# Lysozyme and a Minibinder: Working Through the Substitutions

The target is lysozyme.

Target sequence: MKKIIEFQKENGLVADGVIGKNTMKAFDVILGIRGVQLANFLGQLHVESGGFKYDTESLNYSATALPKIFGYYKSRPLEALVDGRTWLHKANQETIANKVYWDKYRSTGYQLGNKYKDDGWKYIGRGAIQLTGYSNYLAFSKSVNDSMIVITPEIVATKYYWTAAKWFFDKNRLWGLSNSRTVSSITQLTKRINGGSHGLSERIYWTNHYAKILGV

Starting minibinder sequence: MDDDLTPAERFFDQVSDRAVRRALASEDGDDPFEAMLDELGFDPAERREAEEGVDRWLARDHPR

Predicted structure:
Amino acid sequence: MKKIIEFQKENGLVADGVIGKNTMKAFDVILGIRGVQLANFLGQLHVESGGFKYDTESLNYSATALPKIFGYYKSRPLEALVDGRTWLHKANQETIANKVYWDKYRSTGYQLGNKYKDDGWKYIGRGAIQLTGYSNYLAFSKSVNDSMIVITPEIVATKYYWTAAKWFFDKNRLWGLSNSRTVSSITQLTKRINGGSHGLSERIYWTNHYAKILGV
Amino acid sequence: MDDDLTPAERFFDQVSDRAVRRALASEDGDDPFEAMLDELGFDPAERREAEEGVDRWLARDHPR
Repeated sequence: MKKIIEFQKENGLVADGVIGKNTMKAFDVILGIRGVQLANFLGQLHVESGGFKYDTESLNYSATALPKIFGYYKSRPLEALVDGRTWLHKANQETIANKVYWDKYRSTGYQLGNKYKDDGWKYIGRGAIQLTGYSNYLAFSKSVNDSMIVITPEIVATKYYWTAAKWFFDKNRLWGLSNSRTVSSITQLTKRINGGSHGLSERIYWTNHYAKILGV
Repeated sequence: MDDDLTPAERFFDQVSDRAVRRALASEDGDDPFEAMLDELGFDPAERREAEEGVDRWLARDHPR
């Protein structure tokens, strides 16, 4: 609930990490999100963010995990032994990001806009929605007219933690799927956010939890 | 509950893809799923199939 406490502090609320009616009202006032749409927004982001605890992607993968997760390392297991966490050394997270997220080593359908060798680390996942890659950072920066999102992308983990998630819902036209909280509507929303149904039971639980607090 | 779900499908019904990635990126990533599988009540026979399903999912290309 780290990011909830931060949001409460920034908006003059009791900073207890509890999403009550006052915190719900602040989401309405600050972000313009309310009702069952707010319940869906918070329910989905709760699961995506690990309960609003994490703001930045970790790439502290073990040497054995790297070839399982990333195509780059599937064909380069010796580099995984150098770059990944072992009992001898910590993971080189910057090197991992610059190898696995660089467009040079990604198929055309999965490119992130990371054109230069250091872009992968620069544009790692940040915010409640884990905004990833230069193309997404650029598009988001244009939507809020703030080029610092591209220049100093770390602000997506702080200043823009919630706004990037709202932008993702706007861009992907998810608000229409957020007007109800049936199993079917939450499933469709989950597929649009996740590409599948991972954590669906948790997403249903948290969506309904927040809806109950809101009285919707 | 759908009783027709495989152990892997049941695991991913209750555990998000992001939670799997976070577990693999933690200091305890060498056996990332043991605590999750214990908490979710998987028996030993189901455990292997759930882990194999996670490995198959990990083998896919996952752009963000």

All structures and binding outcomes here are computed estimates, not measurements, and would need experimental confirmation.

## R18Y/L24E/D55W/P63Y

Problem: The starting design takes two substitutions on helix 2, one on helix 4 and one in the C-terminal loop. How does the variant compare?

Solution: It is far inferior by the score, so the starting design stays the best design so far. Binder Arg18 pairs with target Glu48, Leu24 packs on Tyr61 and Ile69, Asp55 pairs with Lys68, and Pro63 rests on Tyr110. The variant has no reliable predicted placement, so its new contacts cannot be read. One likely factor is L24E, which puts a charge where a greasy side chain met Tyr61 and Ile69.

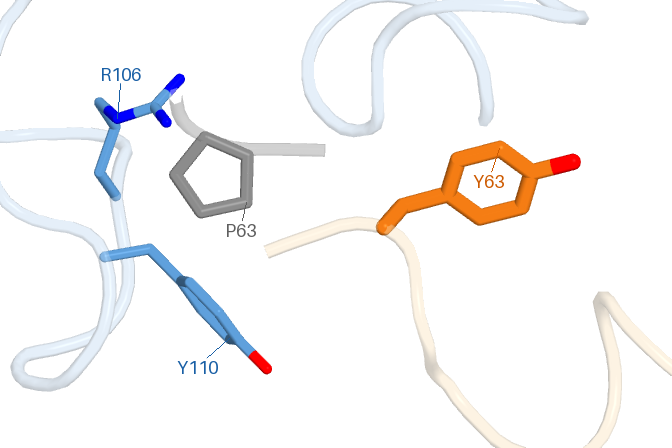
P63Y near target Arg106 and Tyr110, old side chain gray, new one orange and target residues blue, with the variant laid onto the earlier design's pose. In every panel, a dashed line is a polar contact in that particular model; the discussion ignores those that don't recur across predictions.

## F12L/L24F/L58F/R64K

Problem: Three hydrophobic side chains are exchanged for other hydrophobic ones, and a C-terminal arginine becomes lysine. Does the starting design gain or lose?

Solution: Predicted binding is reduced, and the starting design is kept. The pose survives: Leu12 still packs on target His198, Phe24 adds Ala65 to Tyr61 and Ile69, Phe58 moves from Lys68 to Ile69, and Lys64 forms a salt bridge with Glu48. Elsewhere, Arg18 no longer packs on Glu48 and Glu27 loses its hydrogen bond to Asn60. Perhaps the smaller, non-aromatic Leu12 covers His198 less well, though the four substitutions cannot be separated.

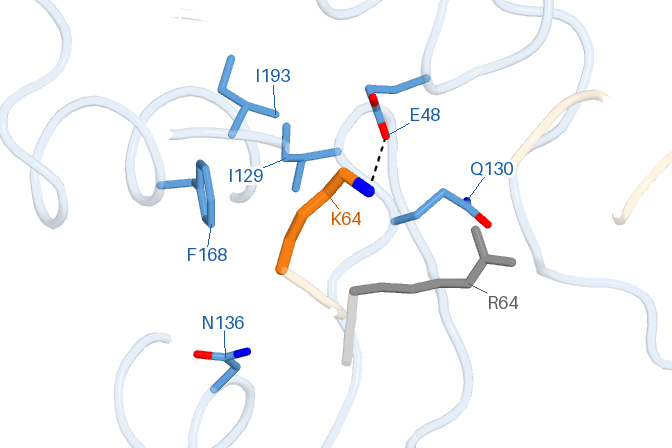
R64K near target Glu48, Ile129, Gln130, Asn136, Phe168 and Ile193, with the old binder laid onto the new pose.

## R18L/E27N/A59M/D61N

Problem: Three charged residues become neutral, and Ala59 on helix 4 becomes a longer methionine. What happens to the starting design?

Solution: The variant comes out far behind in the prediction and is not carried forward. In the starting design, Arg18 pairs with target Glu48 and Glu27 hydrogen-bonds to Asn60, while Ala59 and Asp61 make only slight contact. No dependable pose emerges for the variant. Leucine cannot replace the positive charge facing Glu48, which probably contributes.

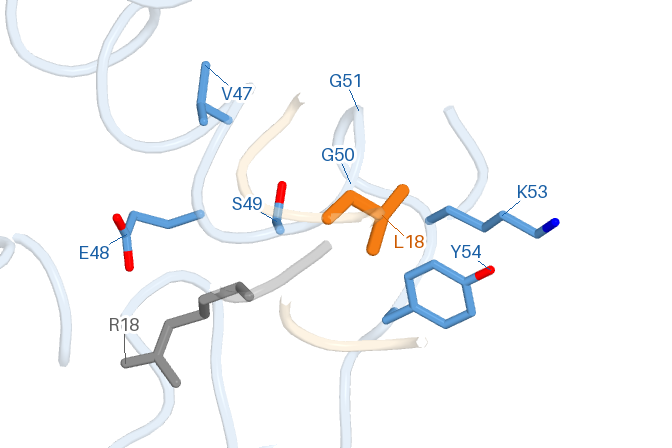
R18L near target Val47, Glu48, Ser49, Gly50, Gly51, Lys53 and Tyr54, with the variant laid onto the earlier design's pose.

## E27H/A59V

Problem: The starting design now receives just two substitutions, one in the loop after helix 2 and one on helix 4. Is the effect small?

Solution: No, the predicted effect is strongly negative, and the starting design stands. Glu27 hydrogen-bonds to target Asn60, and Ala59 only grazes Lys68 and Lys74. How His27 and Val59 would sit is unclear, because the predicted placement is not trustworthy. The known contacts are too modest to explain so large a drop.

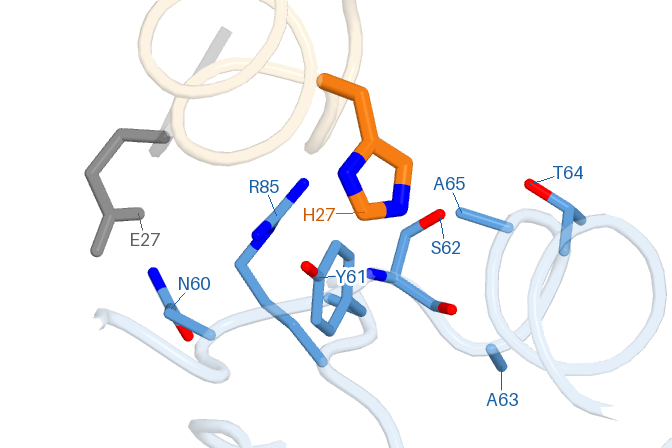
E27H near target Asn60, Tyr61, Ser62, Ala63, Thr64, Ala65 and Arg85, with the variant laid onto the earlier design's pose.

## D13S/L24I/A25L/E27D

Problem: These four substitutions to the starting design look mild: two shorten a polar side chain, one reshapes a hydrophobic one and one enlarges an alanine. Are they tolerated?

Solution: Predicted binding is sharply reduced, so none is kept. Asp13 bonds to target Leu200 and Ser201 through its backbone and to Ser201 through its side chain, Leu24 packs on Tyr61 and Ile69, Ala25 sits against Ser58, Asn60 and Tyr61, and Glu27 reaches Asn60. The variant's own contacts remain unresolved. Leu25 may simply be too large for the place alanine fills.

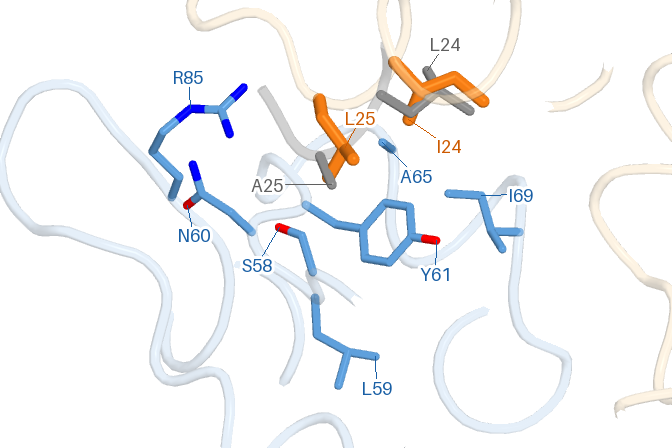
A25L and L24I near target Ser58, Leu59, Asn60, Tyr61, Ala65, Ile69 and Arg85.

## D13R/W57R

Problem: Two arginines enter the starting design, one on helix 1 and one on helix 4. Does the added positive charge help?

Solution: The variant is far inferior by the score, and the starting design remains in place. Asp13 bonds to target Leu200 and Ser201, while Trp57 packs on His198. The prediction does not place Arg13 or Arg57 with confidence. Losing the broad aromatic surface of Trp57 against His198 is a plausible cause, but D13R is not tested apart from it.

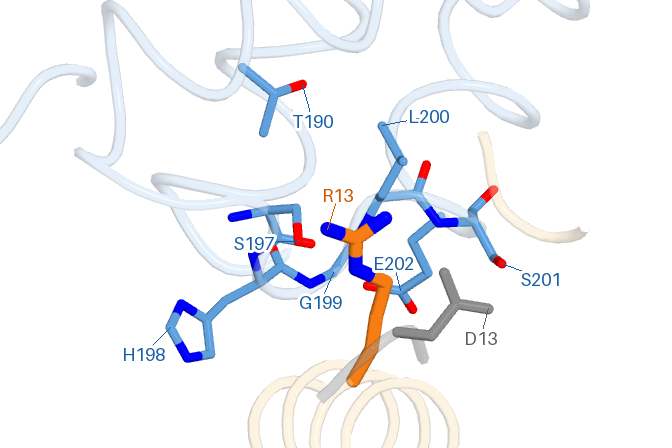
D13R near target Thr190, Ser197, His198, Gly199, Leu200, Ser201 and Glu202, with the variant laid onto the earlier design's pose.

## F12N/R22V

Problem: On the starting design, a helix 1 phenylalanine becomes asparagine and a helix 2 arginine becomes valine. What is the verdict?

Solution: The pair is predicted to diminish binding strongly, and it is dropped. Phe12 packs on target His198, and the side chain of Arg22 hydrogen-bonds to the backbone of Glu48 while packing on Ser49 and Tyr54. The replacements have no secure pose. Valine cannot form Arg22's side-chain hydrogen bond, which probably matters here.

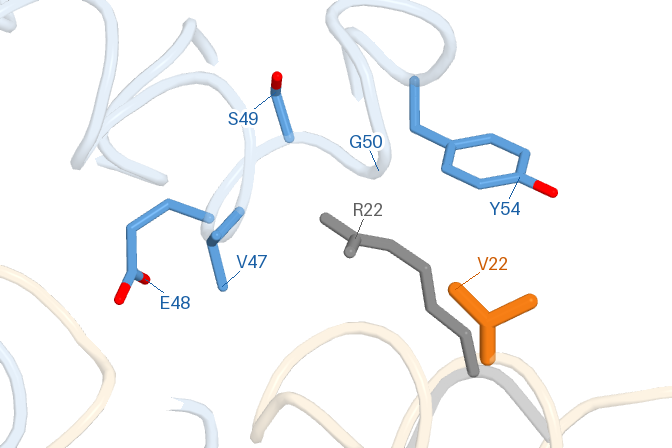
R22V near target Val47, Glu48, Ser49, Gly50 and Tyr54.

## F12L/D13F/A59R/P63V

Problem: The starting design takes adjacent substitutions on helix 1, an arginine on helix 4 and a valine in the C-terminal loop. Better or worse?

Solution: Worse: the variant comes out behind in the prediction, and the starting design is retained. Phe12 packs on target His198, Asp13 bonds to Leu200 and Ser201, Ala59 scarcely meets Lys68 and Lys74, and Pro63 lies on Tyr110. With no firm pose for the variant, the contacts do not show which substitution is responsible.

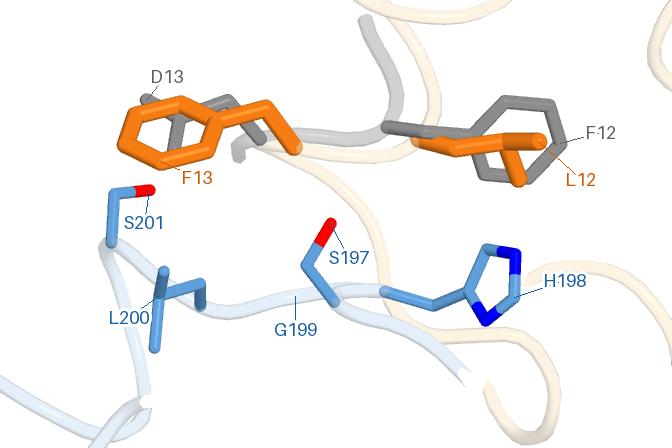
D13F and F12L near target Ser197, His198, Gly199, Leu200 and Ser201.

## D13F/E27P/L58F/P63V

Problem: D13F and P63V return on the starting design, now with E27P and L58F. How does this grouping fare?

Solution: The predicted effect is strongly negative, and the starting design goes forward unchanged. The original residues contact target Leu200 and Ser201 (Asp13), Asn60 (Glu27), Lys68 (Leu58) and Tyr110 (Pro63). The new arrangement is too uncertain to interpret, so the cause stays open.

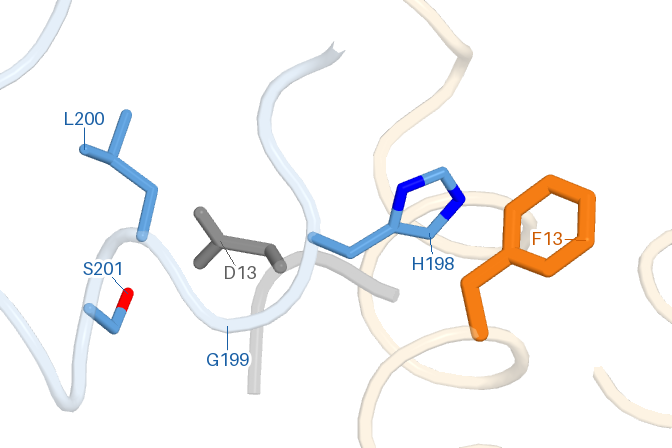
D13F near target His198, Gly199, Leu200 and Ser201, with the variant laid onto the earlier design's pose.

## D55S/A59R

Problem: Two helix 4 positions in the starting design change: an aspartate becomes a small serine, and an alanine becomes arginine. What does the pair do?

Solution: It is far superior by the score and becomes the best design so far. Asp55 gives up its salt bridge with target Lys68, but Ser55 still packs there and binder Glu51 now pairs with that lysine. Arg59 packs on Lys68, Ile69, Phe70 and Lys74, and its side chain hydrogen-bonds to the backbone of Lys68. The long arginine probably helps by covering more surface than alanine, despite lying near the like charge of Lys74. The two substitutions are not separated.

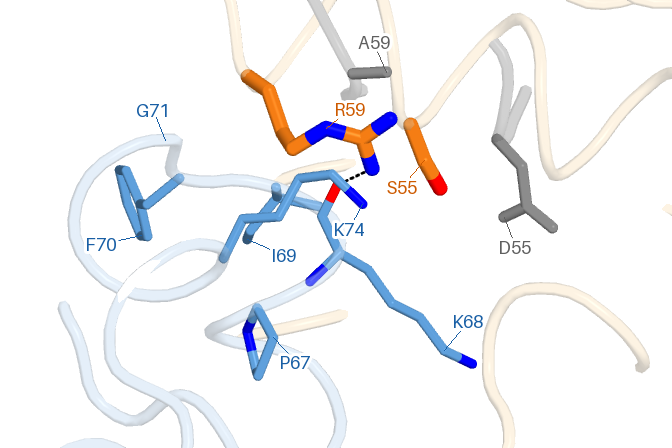
A59R and D55S near target Pro67, Lys68, Ile69, Phe70, Gly71 and Lys74.

## V15E/R22Y

Problem: The design with Ser55 and Arg59 now takes a glutamate in the loop after helix 1 and a tyrosine on helix 2. Does it improve?

Solution: Predicted binding is sharply reduced, so Val15 and Arg22 stay. Val15 lightly touches target His198 and Gly199, while Arg22 bonds to the backbone of Glu48 and packs on Ser49 and Tyr54. The variant yields no pose worth trusting. Tyrosine lacks arginine's positive charge beside Glu48, a possible reason for the loss.

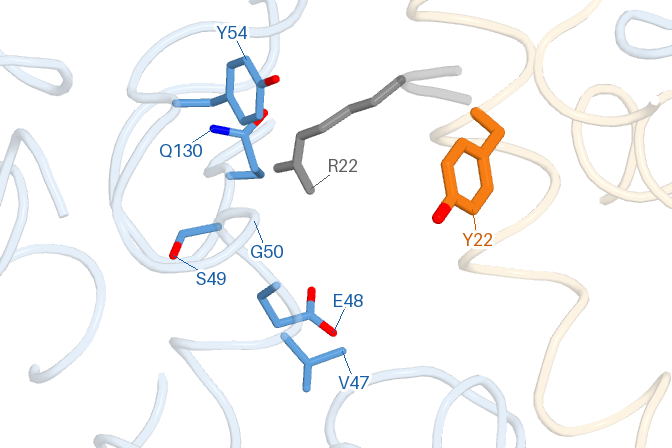
R22Y near target Val47, Glu48, Ser49, Gly50, Tyr54 and Gln130, with the variant laid onto the earlier design's pose.

## V15F/R18E/L24V/L58Q

Problem: Four contact positions in the best design so far change together, including a charge reversal at Arg18. What follows?

Solution: The variant comes out far behind in the prediction and is set aside. Arg18 pairs with target Glu48, Leu24 packs on Tyr61 and Ile69, Leu58 now packs on Ile69, and Val15 makes slight contact. The model cannot place the variant reliably. R18E would set one negative charge facing another at Glu48, a likely contributor.

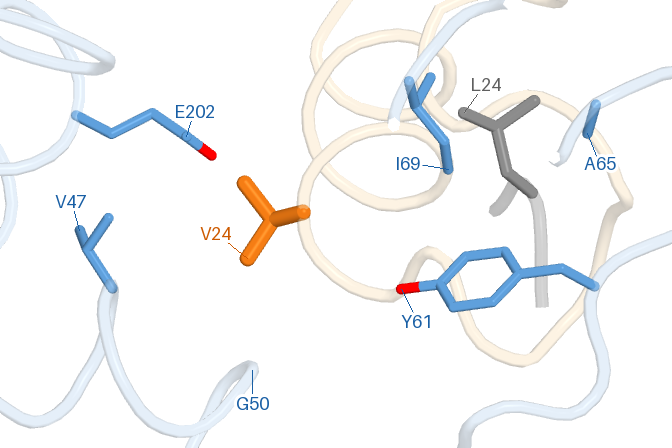
L24V near target Val47, Gly50, Tyr61, Ala65, Ile69 and Glu202, with the variant laid onto the earlier design's pose.

## D13R/S55A/W57R/H62R

Problem: The best design so far takes three arginines, plus an alanine in place of Ser55. Is the combination useful?

Solution: It is inferior by the score, and the best design so far is kept. This time the pose is readable. Arg13 keeps backbone bonding to target Ser201 but not to Leu200, Ala55 still packs on Lys68, and Arg62 packs on Tyr110. Arg57, however, hardly meets His198, where Trp57 had packed. That lost aromatic contact may account for part of the decline.

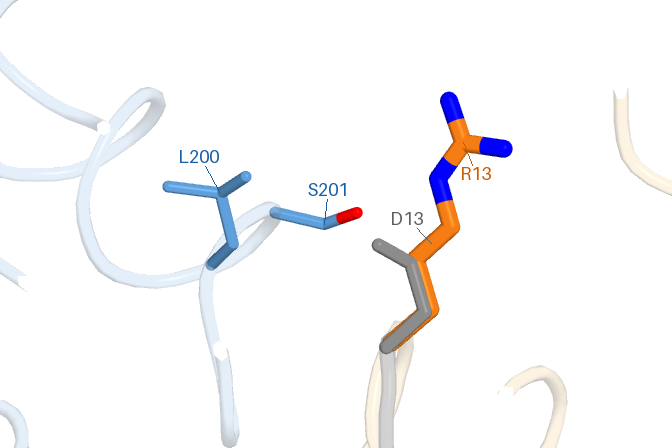
D13R near target Leu200 and Ser201.

## A25M/E51R

Problem: In the best design so far, a small helix 2 residue is enlarged and a helix 4 glutamate is reversed in charge. Can the interface absorb both?

Solution: Apparently not: the pair is predicted to diminish binding strongly, and neither is adopted. Ala25 sits against target Ser58, Asn60 and Tyr61, and its backbone hydrogen-bonds to Asn60. Glu51 forms a salt bridge with Lys68. No clear pose is available for the variant, but Arg51 would bring positive charge toward a lysine, which is probably unfavorable.

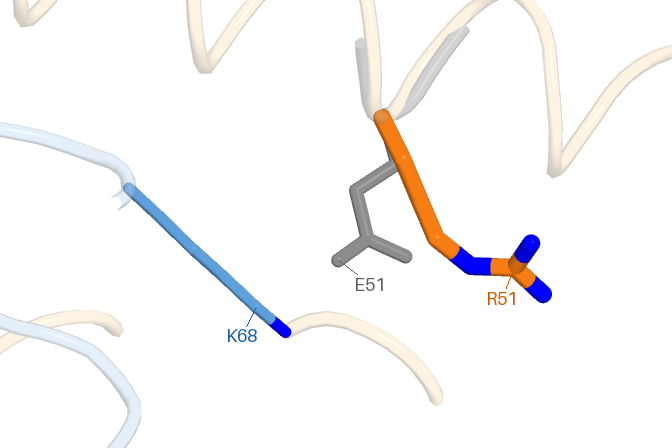
E51R near target Lys68, with the variant laid onto the earlier design's pose.

## D17L/E27K

Problem: Two acidic residues at either end of helix 2 in the best design so far become leucine and lysine. What is the result?

Solution: The predicted effect is strongly negative, so both acids remain. Asp17 trades its hydrogen bond with target Asn194 for packing on His198, while residue 27 touches Asn60 and Arg85 only lightly before and after. Ala25 loses its backbone bond to Asn60, yet Arg59 gains bonds to Pro67 and Ile69. These mixed changes do not explain the size of the loss.

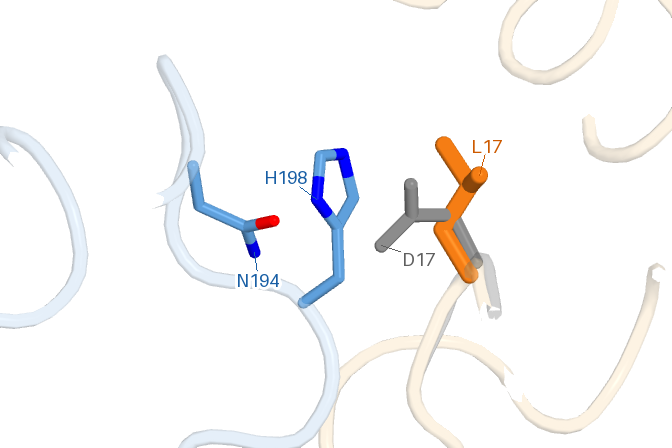
D17L near target Asn194 and His198.

## S26W/W57S/R59I/D61H

Problem: The best design so far gains one tryptophan and loses another, while Arg59 and Asp61 are also replaced. Does the interface hold?

Solution: Predicted binding is sharply reduced, the pose shifts, and the substitutions are rejected. Trp26 packs on target Tyr54, Ser57 bonds to His198 instead of packing there, and His61 moves from the Arg106 area to Asn194 and Gly195. Ile59 still packs on Lys68, Ile69, Phe70 and Lys74, but cannot supply arginine's side-chain hydrogen bond to the Lys68 backbone. That loss may contribute, alongside the shift.

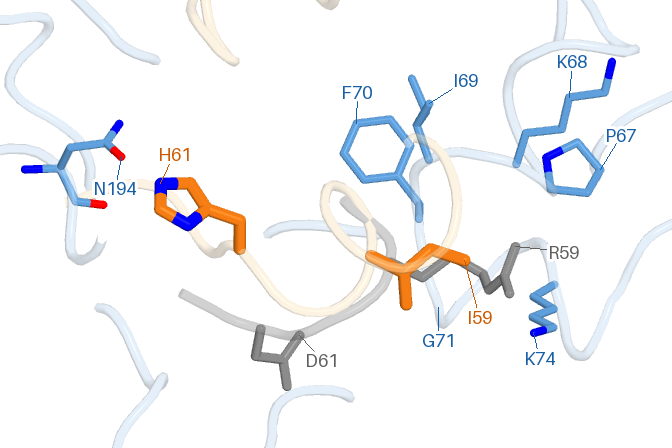
R59I and D61H near target Pro67, Lys68, Ile69, Phe70, Gly71, Lys74 and Asn194.

## F12H/D17L/A25T/S26W

Problem: One helix 1 substitution and three on or just after helix 2 are made in the best design so far. How do they perform together?

Solution: The variant is far inferior by the score and leaves the best design so far unchanged. Phe12 packs on target His198, Asp17 bonds to Asn194, Ala25 fits against Ser58, Asn60 and Tyr61, and the backbone of Ser26 bonds to Arg85. The replacements cannot be placed with confidence. Trp26 is much bulkier than serine and may disturb this close contact, though its partners could be equally to blame.

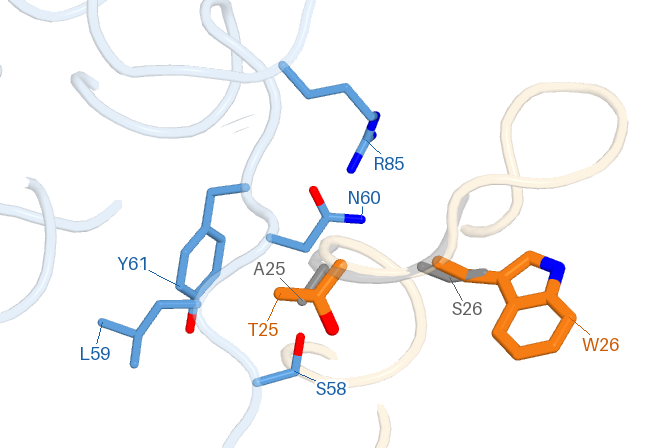
A25T and S26W near target Ser58, Leu59, Asn60, Tyr61 and Arg85.

## F12W/D13F/D17P/D61G

Problem: The best design so far exchanges phenylalanine for tryptophan and replaces three aspartates with phenylalanine, proline and glycine. Where does this leave it?

Solution: It comes out ahead in the prediction and becomes the new best. Trp12 keeps the packing on target His198 and the backbone bond to Gly199. Phe13 retains backbone bonding to Leu200 and Ser201 without aspartate's side-chain bond. Pro17 swaps a bond with Asn194 for packing on His198, and Gly61 keeps only a backbone bond to Arg106. More hydrophobic surface around His198 may explain the gain, but no single substitution can claim it.

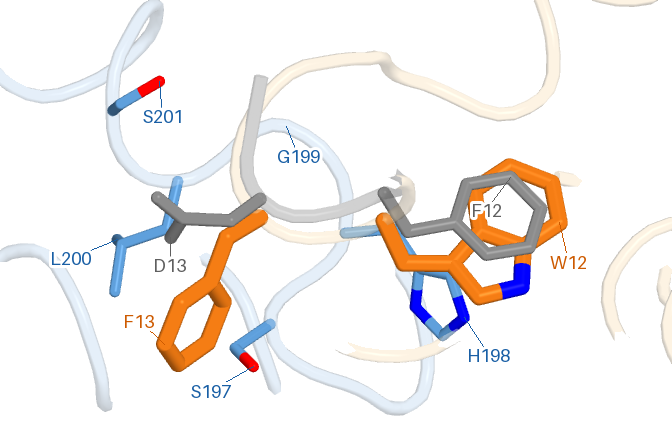
D13F and F12W near target Ser197, His198, Gly199, Leu200 and Ser201.

## The overall best design

This last variant is the overall best, with predicted binding far improved over the starting design. It carries F12W/D13F/D17P/D55S/A59R/D61G.

Final sequence: MDDDLTPAERFWFQVSPRAVRRALASEDGDDPFEAMLDELGFDPAERREAEEGVSRWLRRGHPR

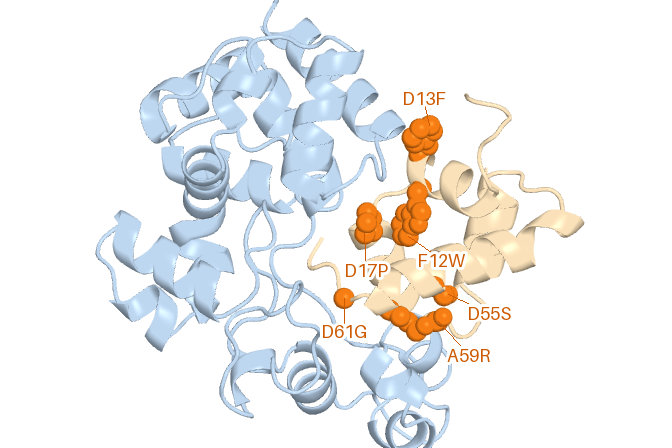
The whole final complex, target pale blue and binder pale orange, with side chains that differ from the start as orange spheres.

## What lysozyme wants from a binder

Around target His198, the predictions favor large aromatic side chains at binder positions 12 and 57. Leucine, asparagine and histidine at 12, and arginine and serine at 57, appear only in variants that fall behind. Nearby, position 13 seems to matter mainly through its backbone: phenylalanine there appears in both losing and winning groups.

Facing target Glu48, arginine is favored at 18 and 22, and Arg64 adds a further salt bridge in the final design. Neutral or negative replacements at 18 and neutral ones at 22 all sit in losing variants. Leucine at 24 suits Tyr61 and Ile69, and small alanine at 25 suits Ser58, Asn60 and Tyr61; every larger residue tried at 25 loses, always in company.

Along helix 4, the favored pattern is a negative charge at 51 for target Lys68, a small residue at 55 and a long arginine at 59 spanning Lys68 to Lys74. Arg59 also appears in one losing group, so its benefit depends on its partners or surroundings.

The predictions advise against a positive charge at 51, a negative one at 18, and probably tryptophan at 26. Position 27 is less clear: every replacement of glutamate loses, yet its contacts do not say why. Since most substitutions were tested together, these are preferences to test singly, not rules.